The starting design is a 121-residue nanobody (VHH) that lies across a largely helical face of its target, a RelE/ParE family toxin-antitoxin protein from an unclassified Rhizobium.

Target sequence: MKLAVKPAARDDMLLQLSYLAERGGEELGLRFLHAAEQSFVRLLEYPNSGTPTTFGNSKLAGIRSWPVPGFEDIRAYYTVENGSVTILRVLHGRRNVVGILGGN

Starting design: QVQLVESGGRLVQTGGSLRLSCAASGDSISKYDMGWFRQAPGKEREFVAAIFAKLGITYYADSVAGRFTISRDNAKNTVALQMNSLKPEDTAIYYCAAVGPKYKDSDDSYWGQGTQVTVSS

Backbone model:
Amino acid sequence: MKLAVKPAARDDMLLQLSYLAERGGEELGLRFLHAAEQSFVRLLEYPNSGTPTTFGNSKLAGIRSWPVPGFEDIRAYYTVENGSVTILRVLHGRRNVVGILGGN
Amino acid sequence: QVQLVESGGRLVQTGGSLRLSCAASGDSISKYDMGWFRQAPGKEREFVAAIFAKLGITYYADSVAGRFTISRDNAKNTVALQMNSLKPEDTAIYYCAAVGPKYKDSDDSYWGQGTQVTVSS
Repeated sequence: MKLAVKPAARDDMLLQLSYLAERGGEELGLRFLHAAEQSFVRLLEYPNSGTPTTFGNSKLAGIRSWPVPGFEDIRAYYTVENGSVTILRVLHGRRNVVGILGGN
Repeated sequence: QVQLVESGGRLVQTGGSLRLSCAASGDSISKYDMGWFRQAPGKEREFVAAIFAKLGITYYADSVAGRFTISRDNAKNTVALQMNSLKPEDTAIYYCAAVGPKYKDSDDSYWGQGTQVTVSS
């Protein structure tokens, strides 16, 4: 099983790091990046562990989400296809996820 | 359980290059996500770069992307920051940091004492 992290997801993670560092210090930001990596490792081992996206939108079919451990308001959105886990976005759960994922 | 010592900071001219090193002792860095942070005079410490232990993924602040490269040498137990095309705004104390496999334990994060980089115009 191979991992791909889309540029938008990398940008999402840096934004979350910046937000967390501003509020709780740079150590908190680094711990967030570490927790996100642990999530990705776990998804490579158990790719169907994430919650399926049930919005009914065909553009979102096959998308799953997984919370970042220790930062459960933040979720990784991913697909599993052709032996690869692809991380599409890493978003705070209060954001307009359907609009964000549907627009890309 | 890991101690980190940064080295290589010095005075360089704008456009120059510099390589910082972070030597680890007391444990193998192969278990740790490693990062570099910096603090300029009168500013808060900011993220520069990180490299993950397991997946080897690297992350860079937008201000250094394309100019800086983080790398890891598990055999030498070191992490390096190659800094190219340096600008005066890169002037700061640079800190090495490590986060261990037990990230929920606040005692599994470690910092070096820093090394000064000064970029003159």

Residues are numbered sequentially along each chain, without an antibody numbering scheme. All structures and binding outcomes here come from prediction, and none has been measured.

The binder's CDR2 covers the target's R10, M13, L14, L33, E37, F40 and V41, while CDR1 and CDR3 meet around the target's H34. The framework also contributes: binder F47 rests on target L14, L17 and L33, and binder R45 forms a salt bridge with target E26. Each candidate mutates the best design so far and replaces it only if predicted to bind better.

The binder bearing F52→G is predicted to stick to the target about as well as the starting design, which is retained. In CDR2, F52 lies against the target's L33 and E37, whereas glycine only grazes E37. Some packing is lost elsewhere, but binder D33 and W111 gain hydrogen bonds to the target's H34 backbone and E27, respectively, which may compensate.

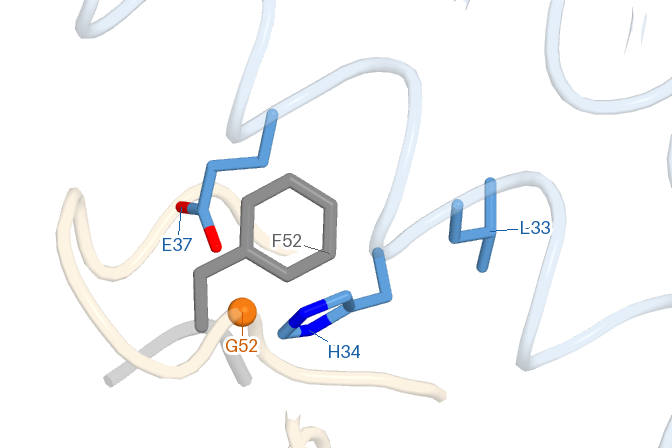
F52→G beside target L33, H34 and E37, with the old side chain gray, the new one orange and target residues blue. The close-ups each come from a single predicted structure, whose polar contacts are dashed; a bond that most other predictions lack is treated as absent in the text.

With L55→I and S109→D, predicted binding deteriorates. Binder L55, in CDR2, packs against target E37, F40 and V41, and S109, in CDR3, hydrogen-bonds to target E27. The candidate cannot be placed reliably, so its contacts are unknown. Isoleucine branches closer to the backbone and may fit poorly, while aspartate may be repelled by E27.

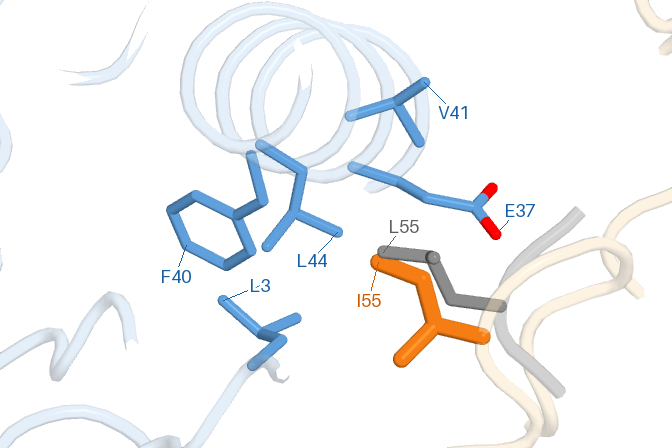
L55→I with target L3, E37, F40, V41 and L44.

The complex formed with L55→R and Y59→P is expected to be far looser than the starting one. No dependable pose emerges. Arginine brings charge to a mostly nonpolar patch, and proline removes the CDR2 ring that covers target R10, M13 and L14 while constraining the backbone. Either could account for the loss.

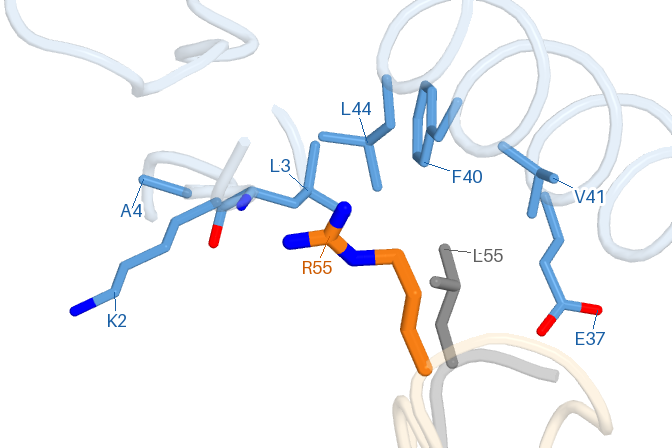
L55→R laid onto the earlier design's pose, with target K2, L3, A4, E37, F40, V41 and L44.

As far as predicted binding goes, P101→E is detrimental. This CDR3 proline only brushes the target's H34 and Q38, and the candidate's placement is uncertain. The contacts offer no explanation, though proline's rigidity may help shape the loop in this design.

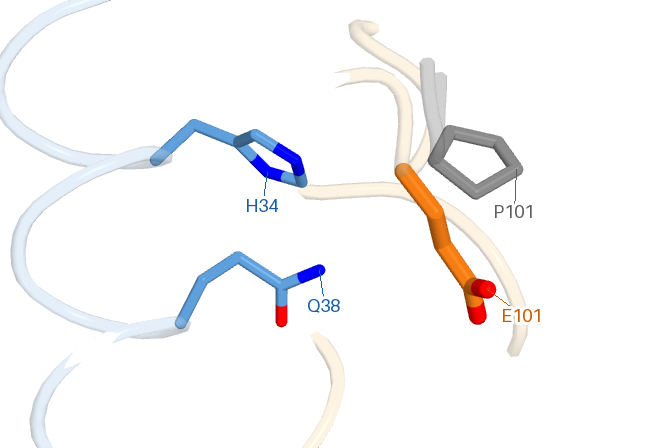
P101→E with target H34 and Q38.

According to the prediction, F52→K with P101→S makes the binder much worse at holding the target. The model settles on no trustworthy arrangement. Lysine would put a charge where phenylalanine meets the target's nonpolar L33, a cost that nearby E37 may not repay, and serine may loosen CDR3. Their effects cannot be separated.

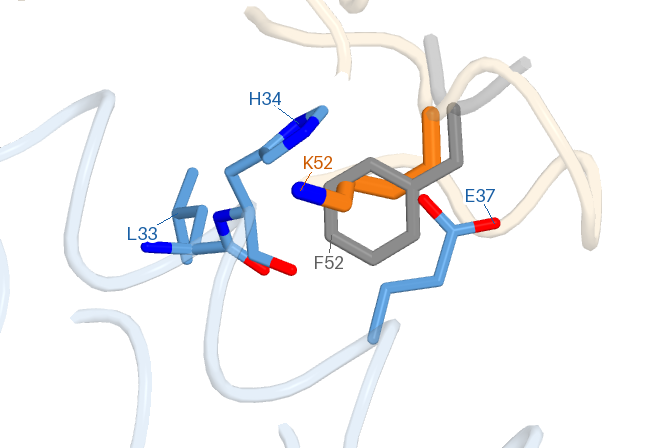
F52→K with target L33, H34 and E37.

The binder bearing L55→V and G100→V is predicted to stick less well than the starting design. Its pose is unresolved. Valine has less reach than leucine toward target F40 and V41. In CDR3, G100 makes a backbone hydrogen bond to target H34, which a branched side chain could disturb.

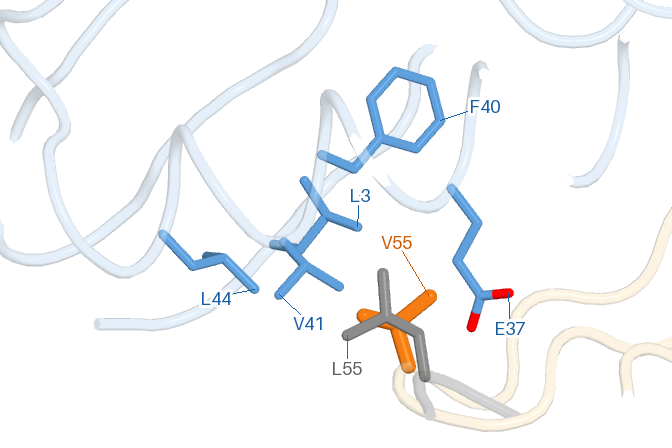
L55→V with target L3, E37, F40, V41 and L44.

With F52→G and A53→Y, predicted binding improves, and this candidate becomes the best design so far. Binder A53 scarcely reaches target E37, but tyrosine spreads across H34, E37 and Q38. Binder L55 now also meets target L44 and binder I57 meets F40, although G100 loses its hydrogen bond. Since F52→G alone is neutral, the gain points to the tyrosine, possibly helped by the room glycine leaves.

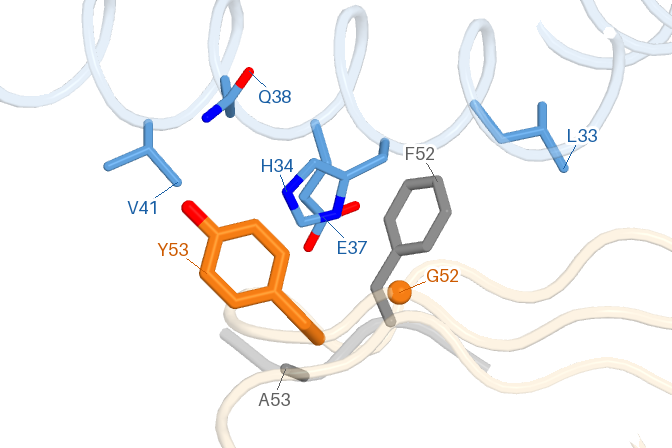
A53→Y and F52→G with target L33, H34, E37, Q38 and V41.

The complex formed with G52→N and L55→T is expected to be far looser than with the best design so far. No reliable pose is found. Asparagine adds polar bulk where glycine leaves space beside target E37, and threonine is shorter and more polar than the leucine lying on target F40, V41 and L44. Both plausibly disturb CDR2's fit.

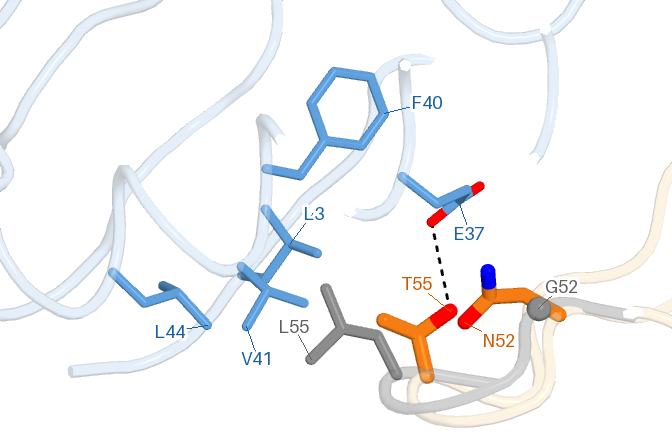
L55→T and G52→N with target L3, E37, F40, V41 and L44.

For predicted binding, G52→D with S109→D is strongly detrimental. Binder G52 sits near target E37 and binder S109 against target E27, so each mutation brings a carboxylate toward another. Repulsion is a reasonable inference, consistent with the earlier candidate containing S109→D, but the pose is too uncertain to confirm it.

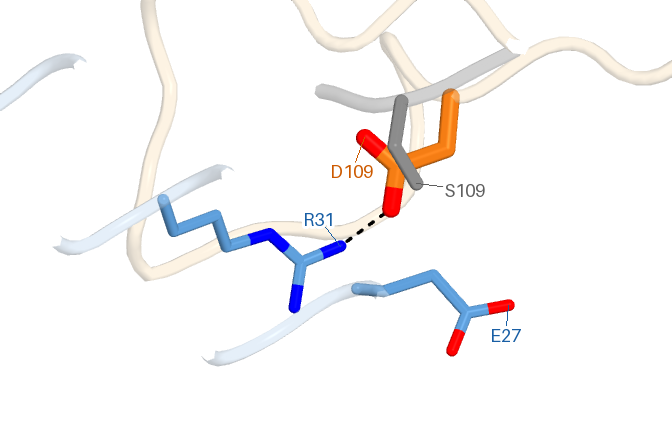
S109→D with target E27 and R31.

According to the prediction, P101→E with D107→Y makes the binder better at holding the target, and both are carried forward. In CDR3, D107 has no lasting target contact, whereas tyrosine packs against target R31 and H34, side chains well suited to an aromatic partner. Binder E101 hydrogen-bonds to target Q38, and the I57 backbone to target E37. Because P101→E alone is unfavorable in the starting design, the tyrosine is the likelier contributor, but it is not tested alone and the background has changed.

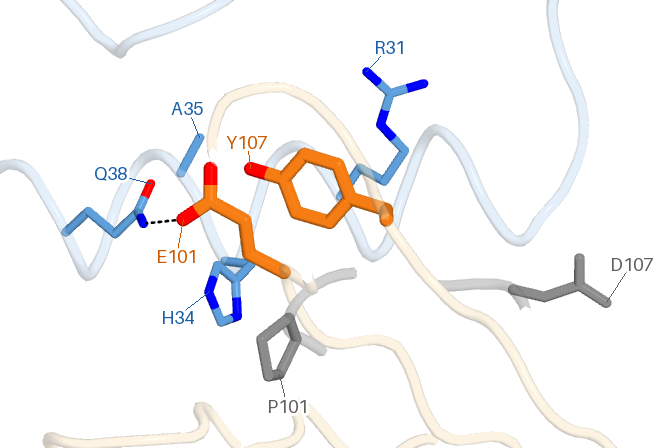
D107→Y and P101→E with target R31, H34, A35 and Q38, the old binder laid onto the new pose.

The binder bearing D33→T is predicted to stick far better than the best design so far, and takes its place. In CDR1, D33 hydrogen-bonds to and packs against target H34, but lies close to the like-charged target E37. Threonine gives up the bond to H34's backbone while keeping the other interactions with that residue, and binder V99 gains a backbone hydrogen bond to H34. Relief of charge repulsion probably explains much of the gain.

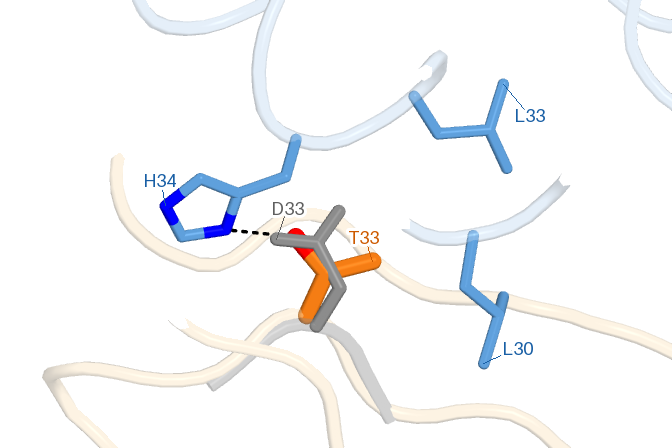
D33→T with target L30, L33 and H34.

With T33→R and G56→N, predicted binding deteriorates sharply. The arginine forms a salt bridge with target E37 and packs on target L33 and H34, but threonine's hydrogen bond to H34 disappears. Binder position 56 only skims E37 with either residue. Meanwhile, binder I57 loses its hold on E37 and binder Y59 leaves target R10. Arginine's bulk or the loss of glycine's flexibility may shift CDR2, outweighing the new charge pair.

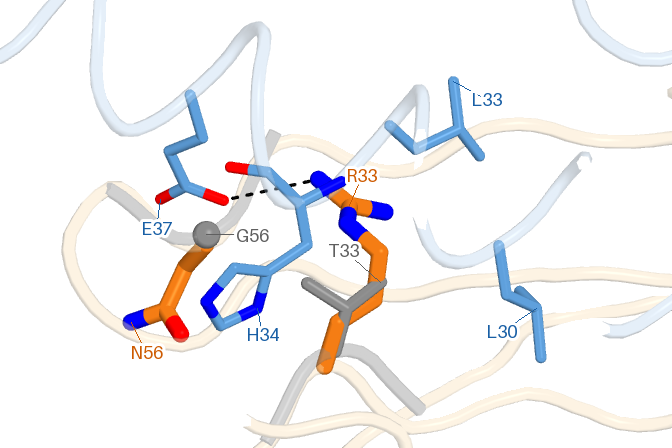
T33→R and G56→N with target L30, L33, H34 and E37.

The complex formed with Y53→F and Y59→V is predicted to be about as tight as the best design so far, so neither is kept. Phenylalanine preserves tyrosine's contacts with target H34, E37 and Q38, suggesting that the hydroxyl is dispensable. Binder Y59 covers target R10, M13, L14 and L33, but valine reaches only L14. Gains elsewhere, including a backbone hydrogen bond from binder G56 to target E37, may offset this.

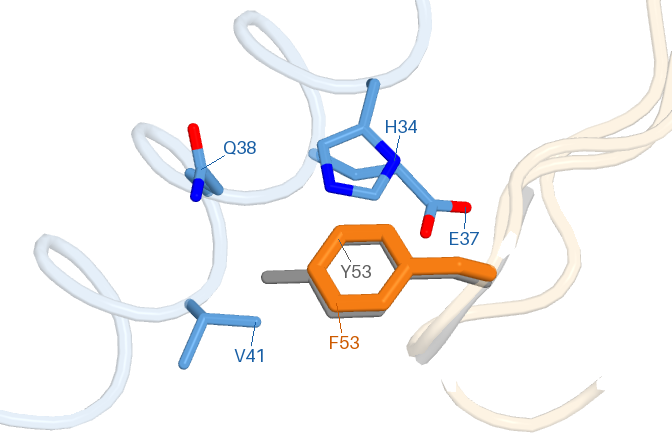
Y53→F with target H34, E37, Q38 and V41.

As far as predicted binding goes, G52→A with L55→F is neutral, and the pair is not adopted. Alanine fits against target E37, while phenylalanine keeps leucine's contacts and extends to target L3. Binder Y53 and I57, however, lose their backbone hydrogen bonds to E37. The patch appears to accept a larger nonpolar residue, with no net benefit in this pairing.

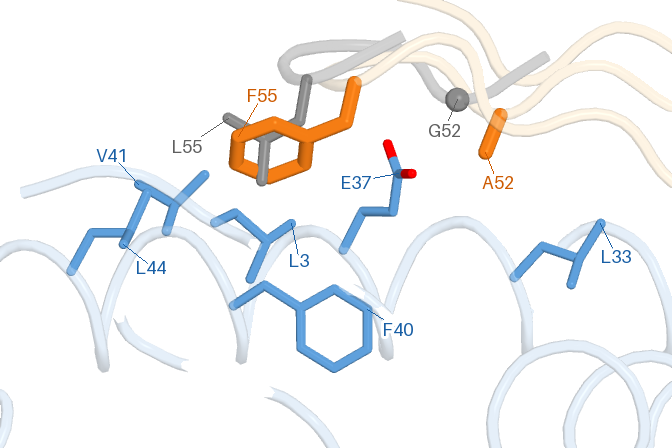
L55→F and G52→A with target L3, L33, E37, F40, V41 and L44.

According to the prediction, Y53→Q with I57→W makes the binder worse at holding the target. Glutamine still packs on target H34, but not on E37 or Q38. Tryptophan keeps target F40 and reaches V5 and R10, yet loses isoleucine's packing and backbone bond with E37, while binder L55 leaves target V41 and L44. The larger ring may displace CDR2 just as position 53 loses coverage.

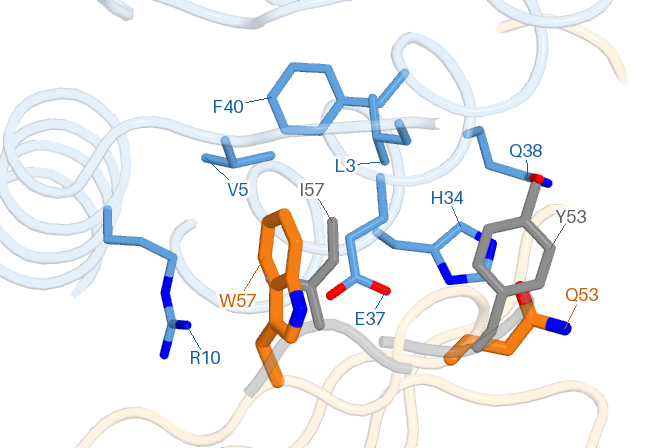
I57→W and Y53→Q with target L3, V5, R10, H34, E37, Q38 and F40.

The binder bearing T58→A is predicted to stick as well as the best design so far, which stays in place. This CDR2 residue hydrogen-bonds to target R10 through its backbone, and alanine does the same, so the side chain appears to matter little.

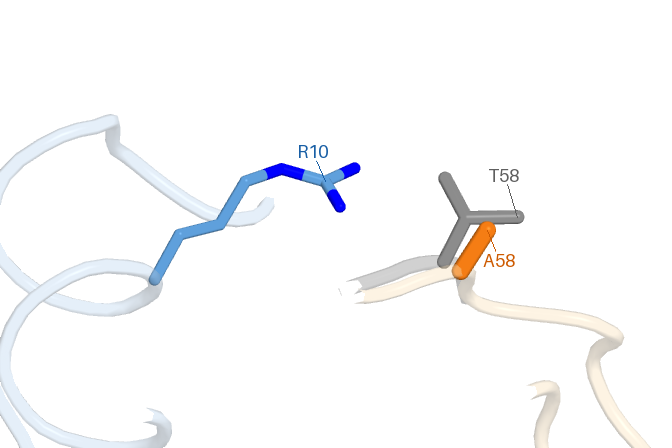
T58→A with target R10.

With I57→V, predicted binding holds steady, and the mutation is not retained. Valine keeps the backbone hydrogen bond to target E37 and packs against V5 instead of E37 and F40. Binder Y59 also loses contact with target R10 and L14, apparently at little net cost.

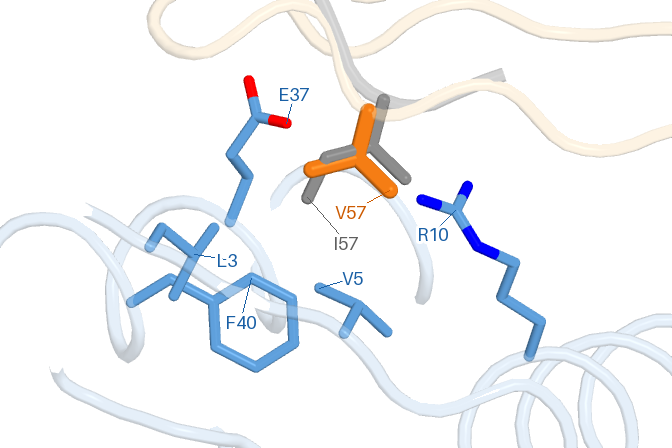
I57→V with target L3, V5, R10, E37 and F40.

The complex formed with Y53→A and G100→P is expected to be looser than with the best design so far. Alanine keeps the backbone bond to target E37 but loses the ring's packing on H34, E37 and Q38. Proline, like glycine, hardly contacts target H34, yet neighboring binder V99 and E101 lose their hydrogen bonds to H34 and Q38. Both lost packing and an altered CDR3 backbone may contribute.

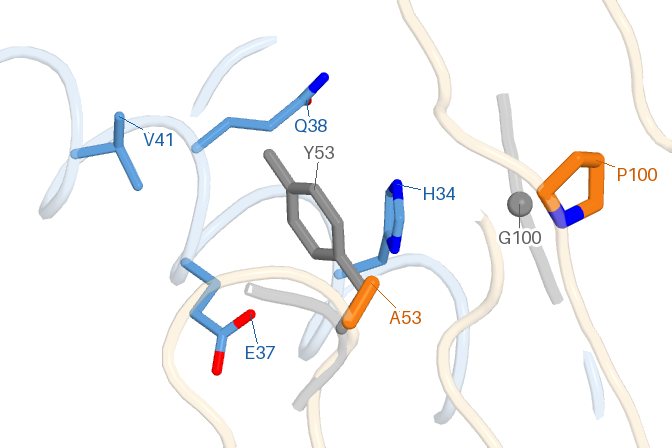
Y53→A and G100→P with target H34, E37, Q38 and V41.

The best design overall carries D33→T, F52→G, A53→Y, P101→E and D107→Y. It is predicted to bind far better than the starting design, with a confidently modelled interface.

Final design: QVQLVESGGRLVQTGGSLRLSCAASGDSISKYTMGWFRQAPGKEREFVAAIGYKLGITYYADSVAGRFTISRDNAKNTVALQMNSLKPEDTAIYYCAAVGEKYKDSYDSYWGQGTQVTVSS

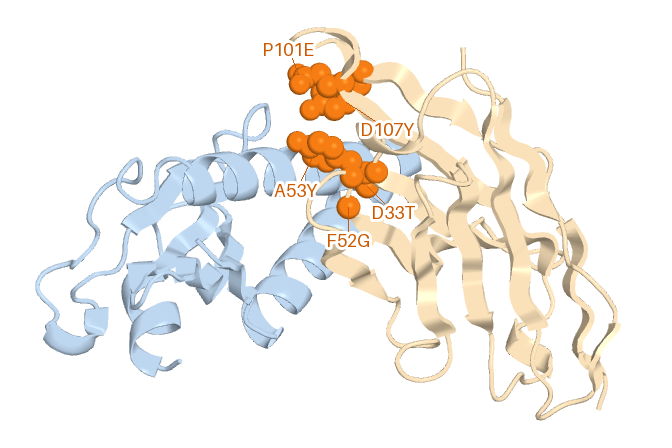
The whole final complex, with the target pale blue, the binder pale orange and side chains that differ from the start as orange spheres.

The predictions favor a binder that surrounds the target's H34, E37 and Q38. Binder position 33 does best with a small, uncharged hydrogen-bonding residue such as threonine, and position 53 with an aromatic ring, accompanied by glycine or alanine at 52. Tyrosine at 107, against target R31 and H34, is favored together with glutamate at 101. Leucine or phenylalanine at 55 suits the target's F40, V41 and L44, and the CDR2 backbone supplies hydrogen bonds to target E37 and R10. Binder positions 57 and 58 tolerate modest trimming, while framework F37, R45, F47 and W111 cover the target's L14, L17, E26, E27 and L30.

The predictions disfavor acidic side chains close to target E37 or E27. They also weigh against arginine at binder position 33, polar or charged residues at 52, β-branched or charged residues at 55, loss of the ring at 53, and valine or proline at 100, although these come from paired mutations and remain less certain.